The target was a putative pterin-4-alpha-carbinolamine dehydratase from Betaproteobacteria.

Target sequence: MAQDTQTNTSAAPPRTALSATQLIANLAKVEGWKLHGDGADIAIEKTYHFDNFLKTMSFVNAVAYLAEQQDHHPELLVTYGTCSVRFNTHDVQGVSRSDFECAALVDALAQR

Starting nanobody, numbered sequentially along the chain: EVQLVESGGGLVQPGGSLRLSCVGSGRLSDYLLMGWYRQAPGQEPEFLARILLSGSTVYADSVKGRFTISRDLAKSTVYLQMDYLKPEDTAVYYCNALPRATLKLAWGQGTQVTVSS

Computed backbone of the complex, before any changes:
């Protein structure tokens, strides 16, 4: 019953690109995430730091699994000790609420 | 397999207080994140608050200063203390959690809160 009210993909209608005012308000809810890019390529991004490549890749794999569960996938840029996670919503050519919801979940992974 | 059960909803007068509880089927340390949302009829779900395993909290601006999320690890329970309730707070309140093992958000069935004279 409650499940129907929580999914982005069920009866819920369209995701829409958030306005500049909405972006600022939502950025306040996800510490350390910042705007990246412009126009249709605008995104939110955060870079996470790790002591070594194995810990970095452990995080990367957890993010991949989480993204599959959410059916919403980021761009990832991985180095020896960093992973930059970038979300946007291509079909609305902008950033949507889904991007911020996923950002919050990724933050939870980083603190495990 | 994760089960979340909300309780503590009910009818309350404007200006009143309620404390909602969300009991999880495992230990709270099994969850990376727990949070509260609400949904009024005909409205999209609204984020209210979340608490991370680290203890860090985030609140929506609409409830900051009136609502407080907390947890009791021994009881596997997350709370939402709601003070100075207004008619606009009337909604079904849901808790959710992100289990470490599955990374699939789990939701409770909800508890009704009605703020009315």
């Amino acid at each position: 019953m409650a499940q129907d009210t929580q999914t982005n993909t069920s009866a819920a209608p369209p995701r829409t690109a958030l306005s500049a005012t909405q972006l600022i308000a939502n950025l306040a809810k996800v510490e350390g995430w910042k705007l990246h890019g412009d126009g249709a390529d605008i995104a939110i991004e955060k870079t996470y730091h790790f002591d070594n490549f194995l810990k970095t890749m452990s995080f990367v794999n957890a993010v991949a699994y989480l993204a599959e569960q959410q059916d919403h996938h980021p761009e990832l840029l991985v180095t020896y000790g960093t992973c930059s996670v970038r979300f946007n919503t291509h079909d609305v050519q902008g950033v949507s609420r889904s991007d911020f919801e996923c950002a919050a979940l990724v933050d939870a992974l980083a603190q495990r | 397999e994760v089960q979340l059960v909300e309780s503590g909803g009910g009818l309350v007068q404007p200006g009143g207080s309620l404390r909602l509880s969300c009991v999880g089927s495992g230990r709270l340390s099994d969850y990376l994140l727990m949070g509260w949302y609400r949904q009024a009829p005909g409205q999209e779900p609204e984020f209210l608050a979340r608490i991370l395993l680290s203890g860090s909290t985030v609140y929506a601006d609409s409830v900051k200063g009136r609502f407080t999320i907390s947890r009791d690890l021994a009881k596997s329970t997350v709370y939402l203390q709601m003070d100075y309730l207004k008619p606009e707070d009337t909604a079904v309140y849901y808790c959710n959690a992100l289990p470490r093992a599955t990374l699939k958000l789990a939701w409770g069935q909800g508890t009704q809160v009605t703020v009315s004279s």

All structures and outcomes here were computed, not measured in experiments.

The first candidate changed K to R at position 104, in the binder's CDR3, where the lysine lay against target Q69. The predicted effect on binding was essentially nothing, so the starting sequence remained the working design. Arginine kept the contact and added a hydrogen bond to Q69, which apparently counted for little.

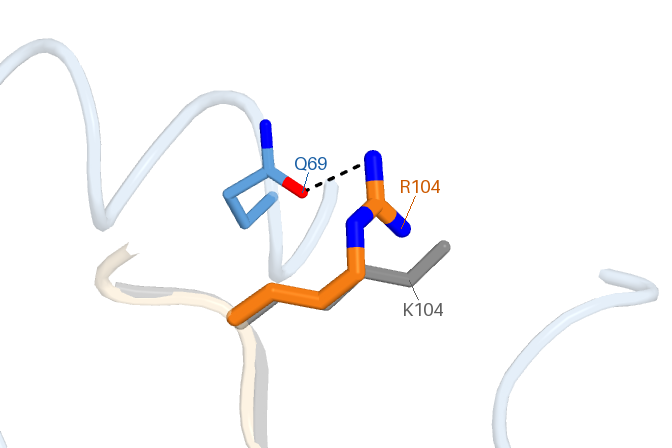
K to R at position 104 beside target Q69, with the old side chain gray, the new one orange and the target's residues blue. Throughout, dashed lines are the polar contacts of just the one model drawn; the text counts only contacts that most of the models share.

The next candidate changed S to Y at position 56 in CDR2 and L to I at position 103 in CDR3. The serine had only grazed target Q111, while the leucine packed against target A62, Y65, L66 and L109. This binder was predicted to be far looser than the working design and was dropped. It could not be placed reliably on the target, and either change might have been responsible.

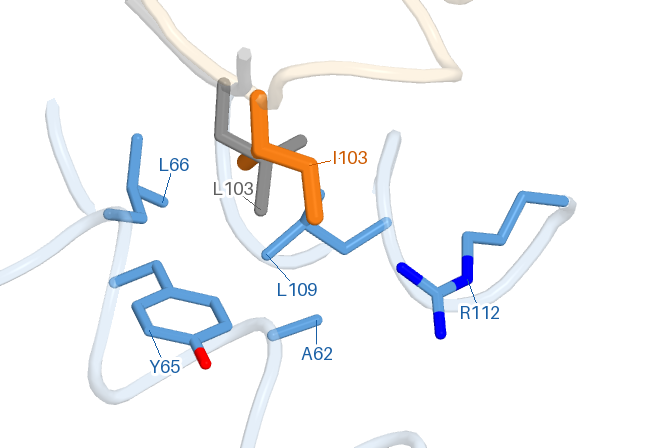
L to I at position 103, with target A62, Y65, L66, L109 and R112.

Then came S to N at position 54, where the CDR2 serine hydrogen-bonded to target Q111. The predicted verdict was a gain, and this became the working design. The binder shifted, and N54 packed against Q111 and made a backbone hydrogen bond to it. Binder L32 and L53 formed backbone bonds to Q111 too, although L32 lost contact with target R112. The benefit probably came from several bonds converging on one glutamine, whose amide can both donate and accept them.

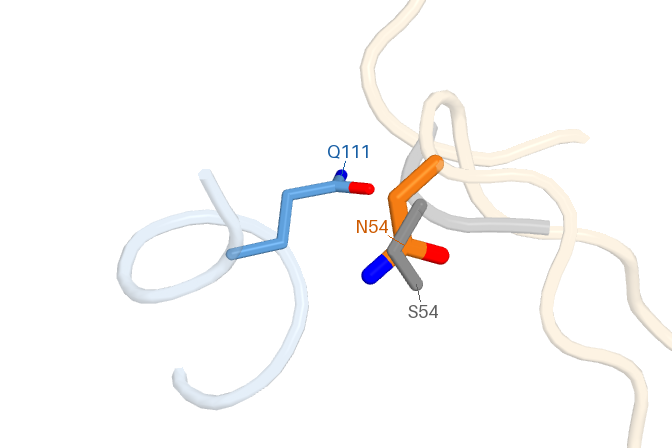
S to N at position 54, beside target Q111.

Another candidate changed S to K at position 56, where the serine now had no consistent target contact. The change was predicted to improve binding and was carried forward. Lysine formed a salt bridge with E31 in a target loop, and binder L103 gained a backbone hydrogen bond to target Q70. A long, positive side chain seemed to reach an acidic partner that serine could not.

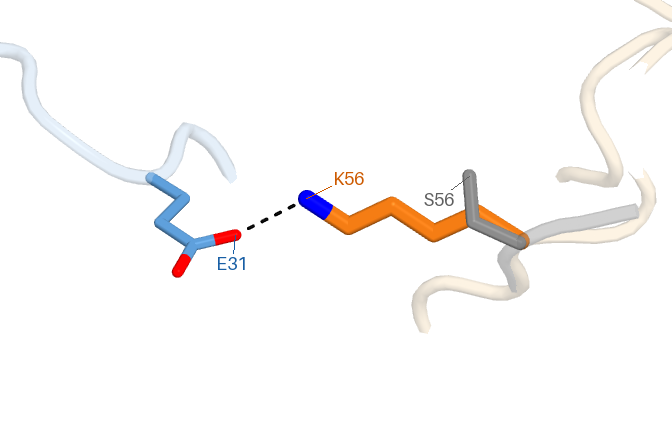
S to K at position 56, beside target E31.

The following candidate changed L to F at both position 33 in CDR1 and position 103. Binder L33 had rested on target A108, and L103 on target Y65, L66 and L109. The model made this binder far looser, so the working design stood. No dependable binding arrangement emerged. A rigid ring may have fitted poorly at either site, but the pair could not show which.

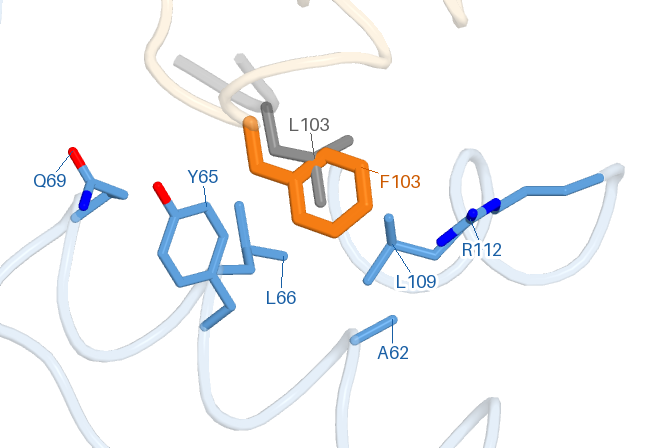
L to F at position 103, with target A62, Y65, L66, Q69, L109 and R112.

Next, R to F at position 50 in CDR2 accompanied L to Q at position 103. The arginine had hydrogen-bonded to the backbone of target K29 and packed on target A104, while the leucine covered its largely hydrophobic patch. The computed verdict was a large loss, and neither change was kept. The binder's placement was again uncertain. Removing a hydrogen-bond donor and putting an amide against nonpolar side chains were both plausible costs.

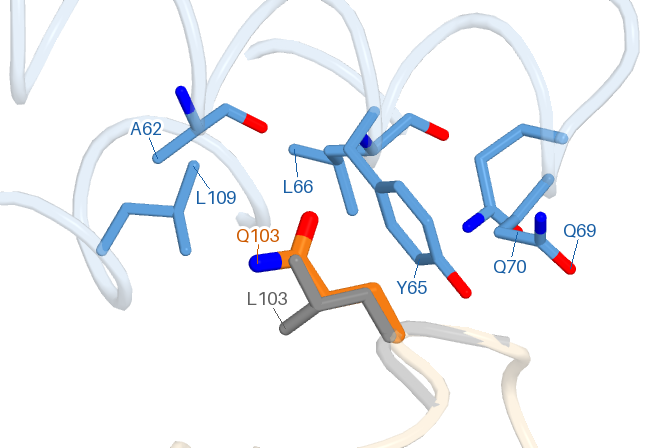
L to Q at position 103, overlaid on the earlier design's pose, with target A62, Y65, L66, Q69, Q70 and L109.

One candidate changed L to Y at position 53 in CDR2, where the leucine had a backbone hydrogen bond to target Q111. This was predicted to reduce binding sharply and was discarded. Tyrosine hardly met Q111, and binder L32 and N54 also lost their backbone bonds to it. A different hydrogen bond from N54 and some added packing elsewhere did not compensate. The ring probably disturbed the loop's seating, suggesting how a side chain can matter even where the backbone makes the contact.

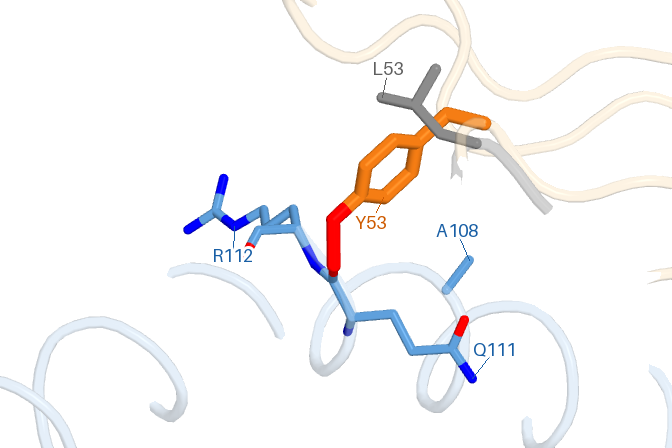
L to Y at position 53, with target A108, Q111 and R112.

The next change was T to S at position 102, where the CDR3 threonine brushed target Y65 and Q69. The binder was predicted to be on par with the working design, which kept its threonine. Serine made the same faint contacts, so the missing methyl group had probably contributed little.

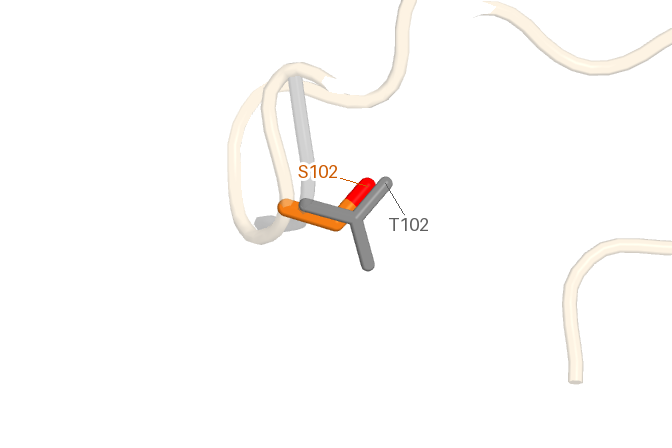
T to S at position 102, with no target residue near enough to be drawn.

A further candidate changed L to V at position 33 and L to Y at position 52 in CDR2. Both leucines had packed on target A108, and L52 also on target Q111. The predicted verdict was a gain, and both changes entered the working design. Valine kept the A108 contact. Tyrosine lay against target D107 and A108 and hydrogen-bonded to the backbone of target A104. A ring with a polar tip plausibly suited this helix, where small alanines leave the backbone accessible, although the valine may have shared the credit.

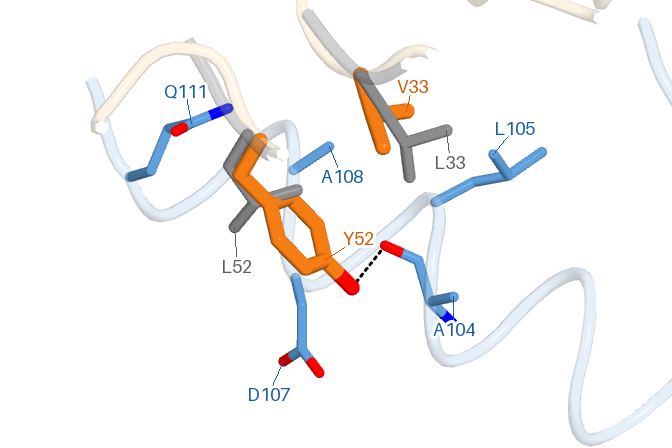
L to Y at position 52 and L to V at position 33, with target A104, L105, D107, A108 and Q111.

Then Y to L at position 52 was paired with K to S at position 56, replacing the residues that bonded to target A104 and E31. The pair was predicted to reduce binding and was not adopted. Leucine packed only on target Q111, serine found no lasting partner, and CDR3 lost hydrogen bonds to target Q69 and Q70. This supported the value of Y52 and K56 together without separating their contributions.

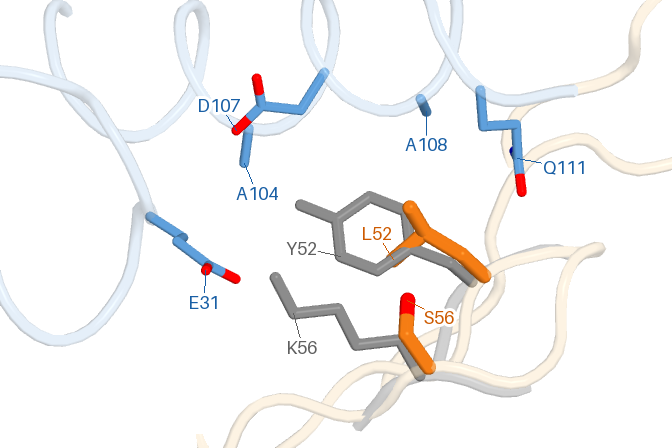
Y to L at position 52 and K to S at position 56, with target E31, A104, D107, A108 and Q111.

Another candidate changed V to I at position 33, which touched target A108, and L to D at position 103, which touched target Y65, L66 and L109. This binder was expected to be far looser, and the working design stayed. No trustworthy complex was predicted. Burying a charge against leucines is usually costly, making aspartate the likelier cause, though it was not tested alone.

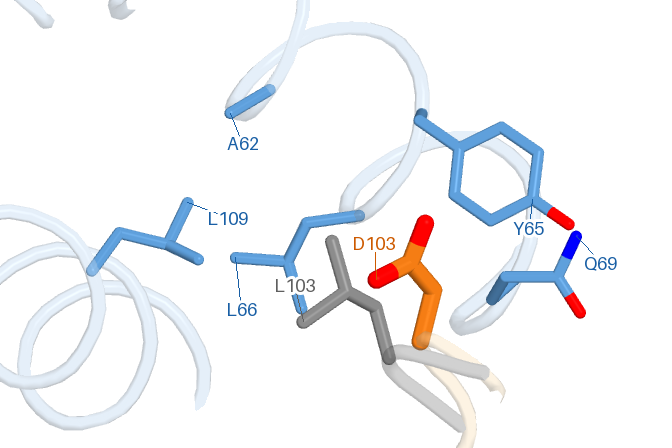
L to D at position 103, overlaid on the earlier design's pose, with target A62, Y65, L66, Q69 and L109.

The change of L to I at position 103 then appeared by itself. Besides its hydrophobic packing, the leucine had a backbone hydrogen bond to target Q70. The computed verdict was a loss, so leucine stayed. Isoleucine packed on target A62, L66 and L109 but lost Y65 and the Q70 bond, while binder L53, L98 and K104 each lost a contact. The two side chains are isomers, so shape probably mattered, as isoleucine branches closer to the backbone.

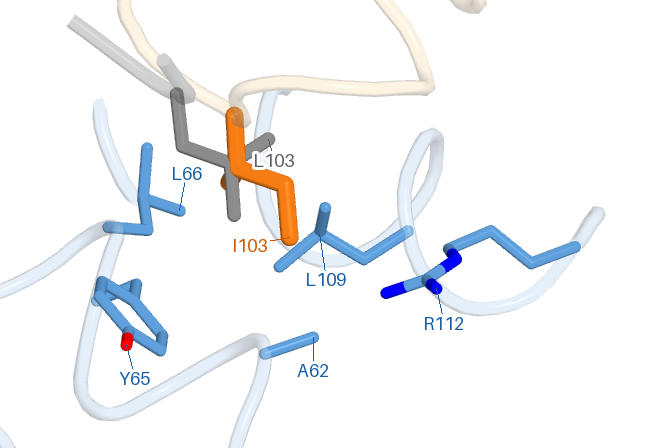
L to I at position 103, with target A62, Y65, L66, L109 and R112.

Next came L to V at position 105 in the binder's CDR3, where the leucine only skimmed target Q70 and the target's own L105. The predicted effect on binding was negligible, and the change was not kept. Valine packed on target L105, while binder K104 lost its hydrogen bond to the backbone of target Q69. These small differences may have offset each other.

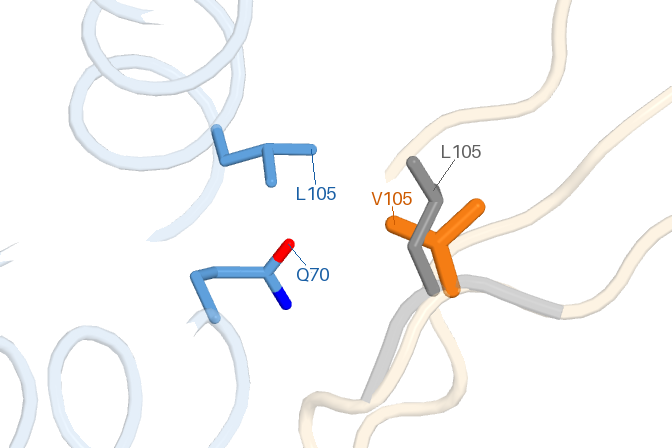
L to V at binder position 105, with target Q70 and L105.

The following candidate changed K to N at position 104, where the lysine packed on target Q69 and hydrogen-bonded to its backbone. Predicted binding was about level with the working design, which stayed unchanged. Asparagine kept the packing without the bond. The binder shifted, losing its bond to target Q70 but gaining contact with target A62 and E101. Since arginine had also been neutral, this position seemed tolerant of different polar side chains.

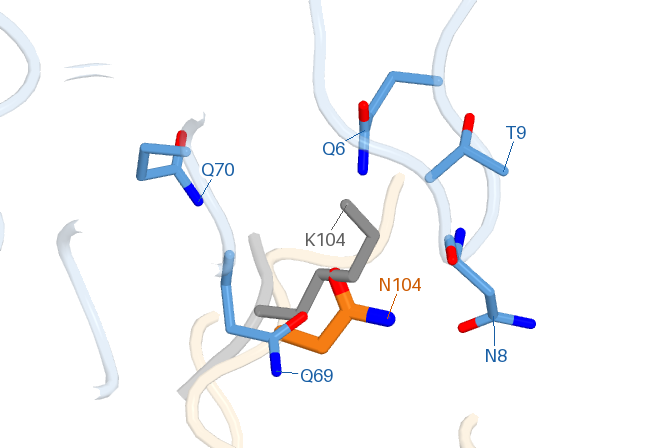
K to N at position 104, with target Q6, N8, T9, Q69 and Q70.

A single change of R to N at position 50 replaced the arginine that reached the backbone of target K29 and packed on target A104. The predicted verdict was a large loss, and arginine was retained. The binder adopted a different pose, with asparagine barely reaching target K34 and L35. Asparagine can donate hydrogen bonds but was probably too short to span the original partners.

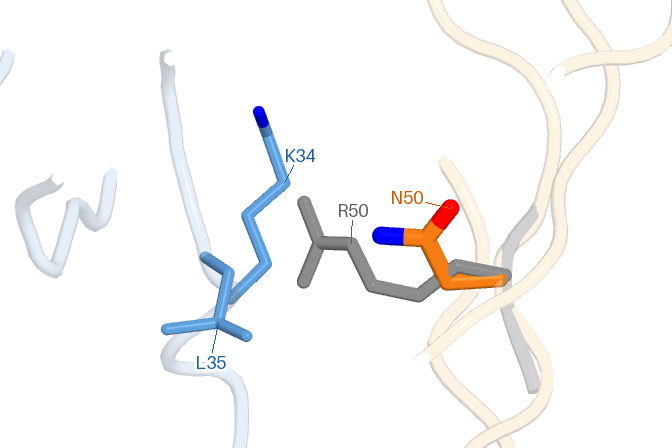
R to N at position 50, with the old binder overlaid on the new pose, near target K34 and L35.

Another candidate changed L to F at position 32 in CDR1 and L to W at position 103. Binder L32 had packed on target A108 and L109 and made a backbone bond to Q111, while L103 lay on target Y65, L66 and L109. The pair was predicted to reduce binding and was set aside. Tryptophan kept the leucine's contacts and added target A62 and Q69, but phenylalanine kept only L109. Binder Y52 lost its bond to target A104, and L53 and N54 lost their backbone bonds to Q111. Extra packing apparently could not repay that disruption, whichever change caused it.

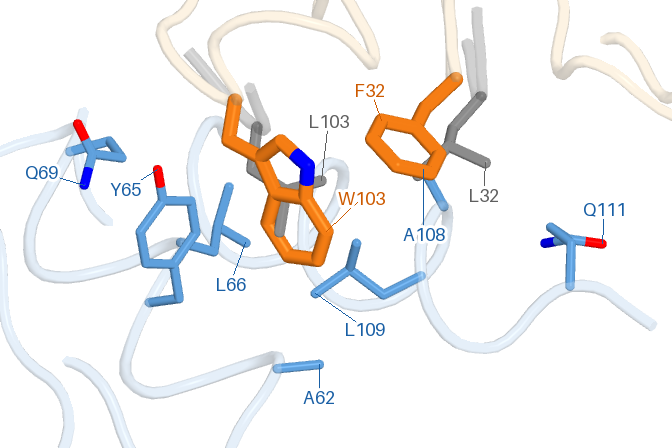
L to W at position 103 and L to F at position 32, with target A62, Y65, L66, Q69, A108, L109 and Q111.

The best design overall carried L to V at position 33, L to Y at position 52, S to N at position 54 and S to K at position 56. It was predicted to bind far better than the starting nanobody, with a confidently modelled interface.

Final sequence: EVQLVESGGGLVQPGGSLRLSCVGSGRLSDYLVMGWYRQAPGQEPEFLARIYLNGKTVYADSVKGRFTISRDLAKSTVYLQMDYLKPEDTAVYYCNALPRATLKLAWGQGTQVTVSS

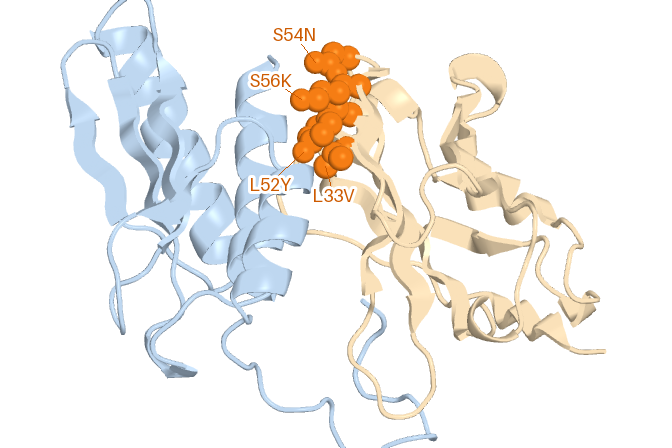
The whole final complex, with the target pale blue, the binder pale orange and side chains that differ from the start as orange spheres.

For this target, the predictions favored leucine at binder position 103 against the helical patch of Y65, L66 and L109, and a long hydrogen-bond donor, arginine, at position 50 to reach the K29 backbone. They favored binder L32, L53 and N54 holding target Q111 through backbone hydrogen bonds, and a positive side chain at position 56 facing target E31. Tyrosine at position 52 with valine at 33 suited the surface around target A104 and A108. The framework also contributed, though it was never varied, with binder E44 forming a salt bridge to target R97 and F47 packing on target K29.

Binder positions 102, 104 and 105 tolerated the substitutions tried but offered no predicted gain. The predictions argued against shortening R50, placing tyrosine at position 53 or loosening the bonds around target Q111. They also disfavored every candidate that replaced binder L103, although only isoleucine was tested alone.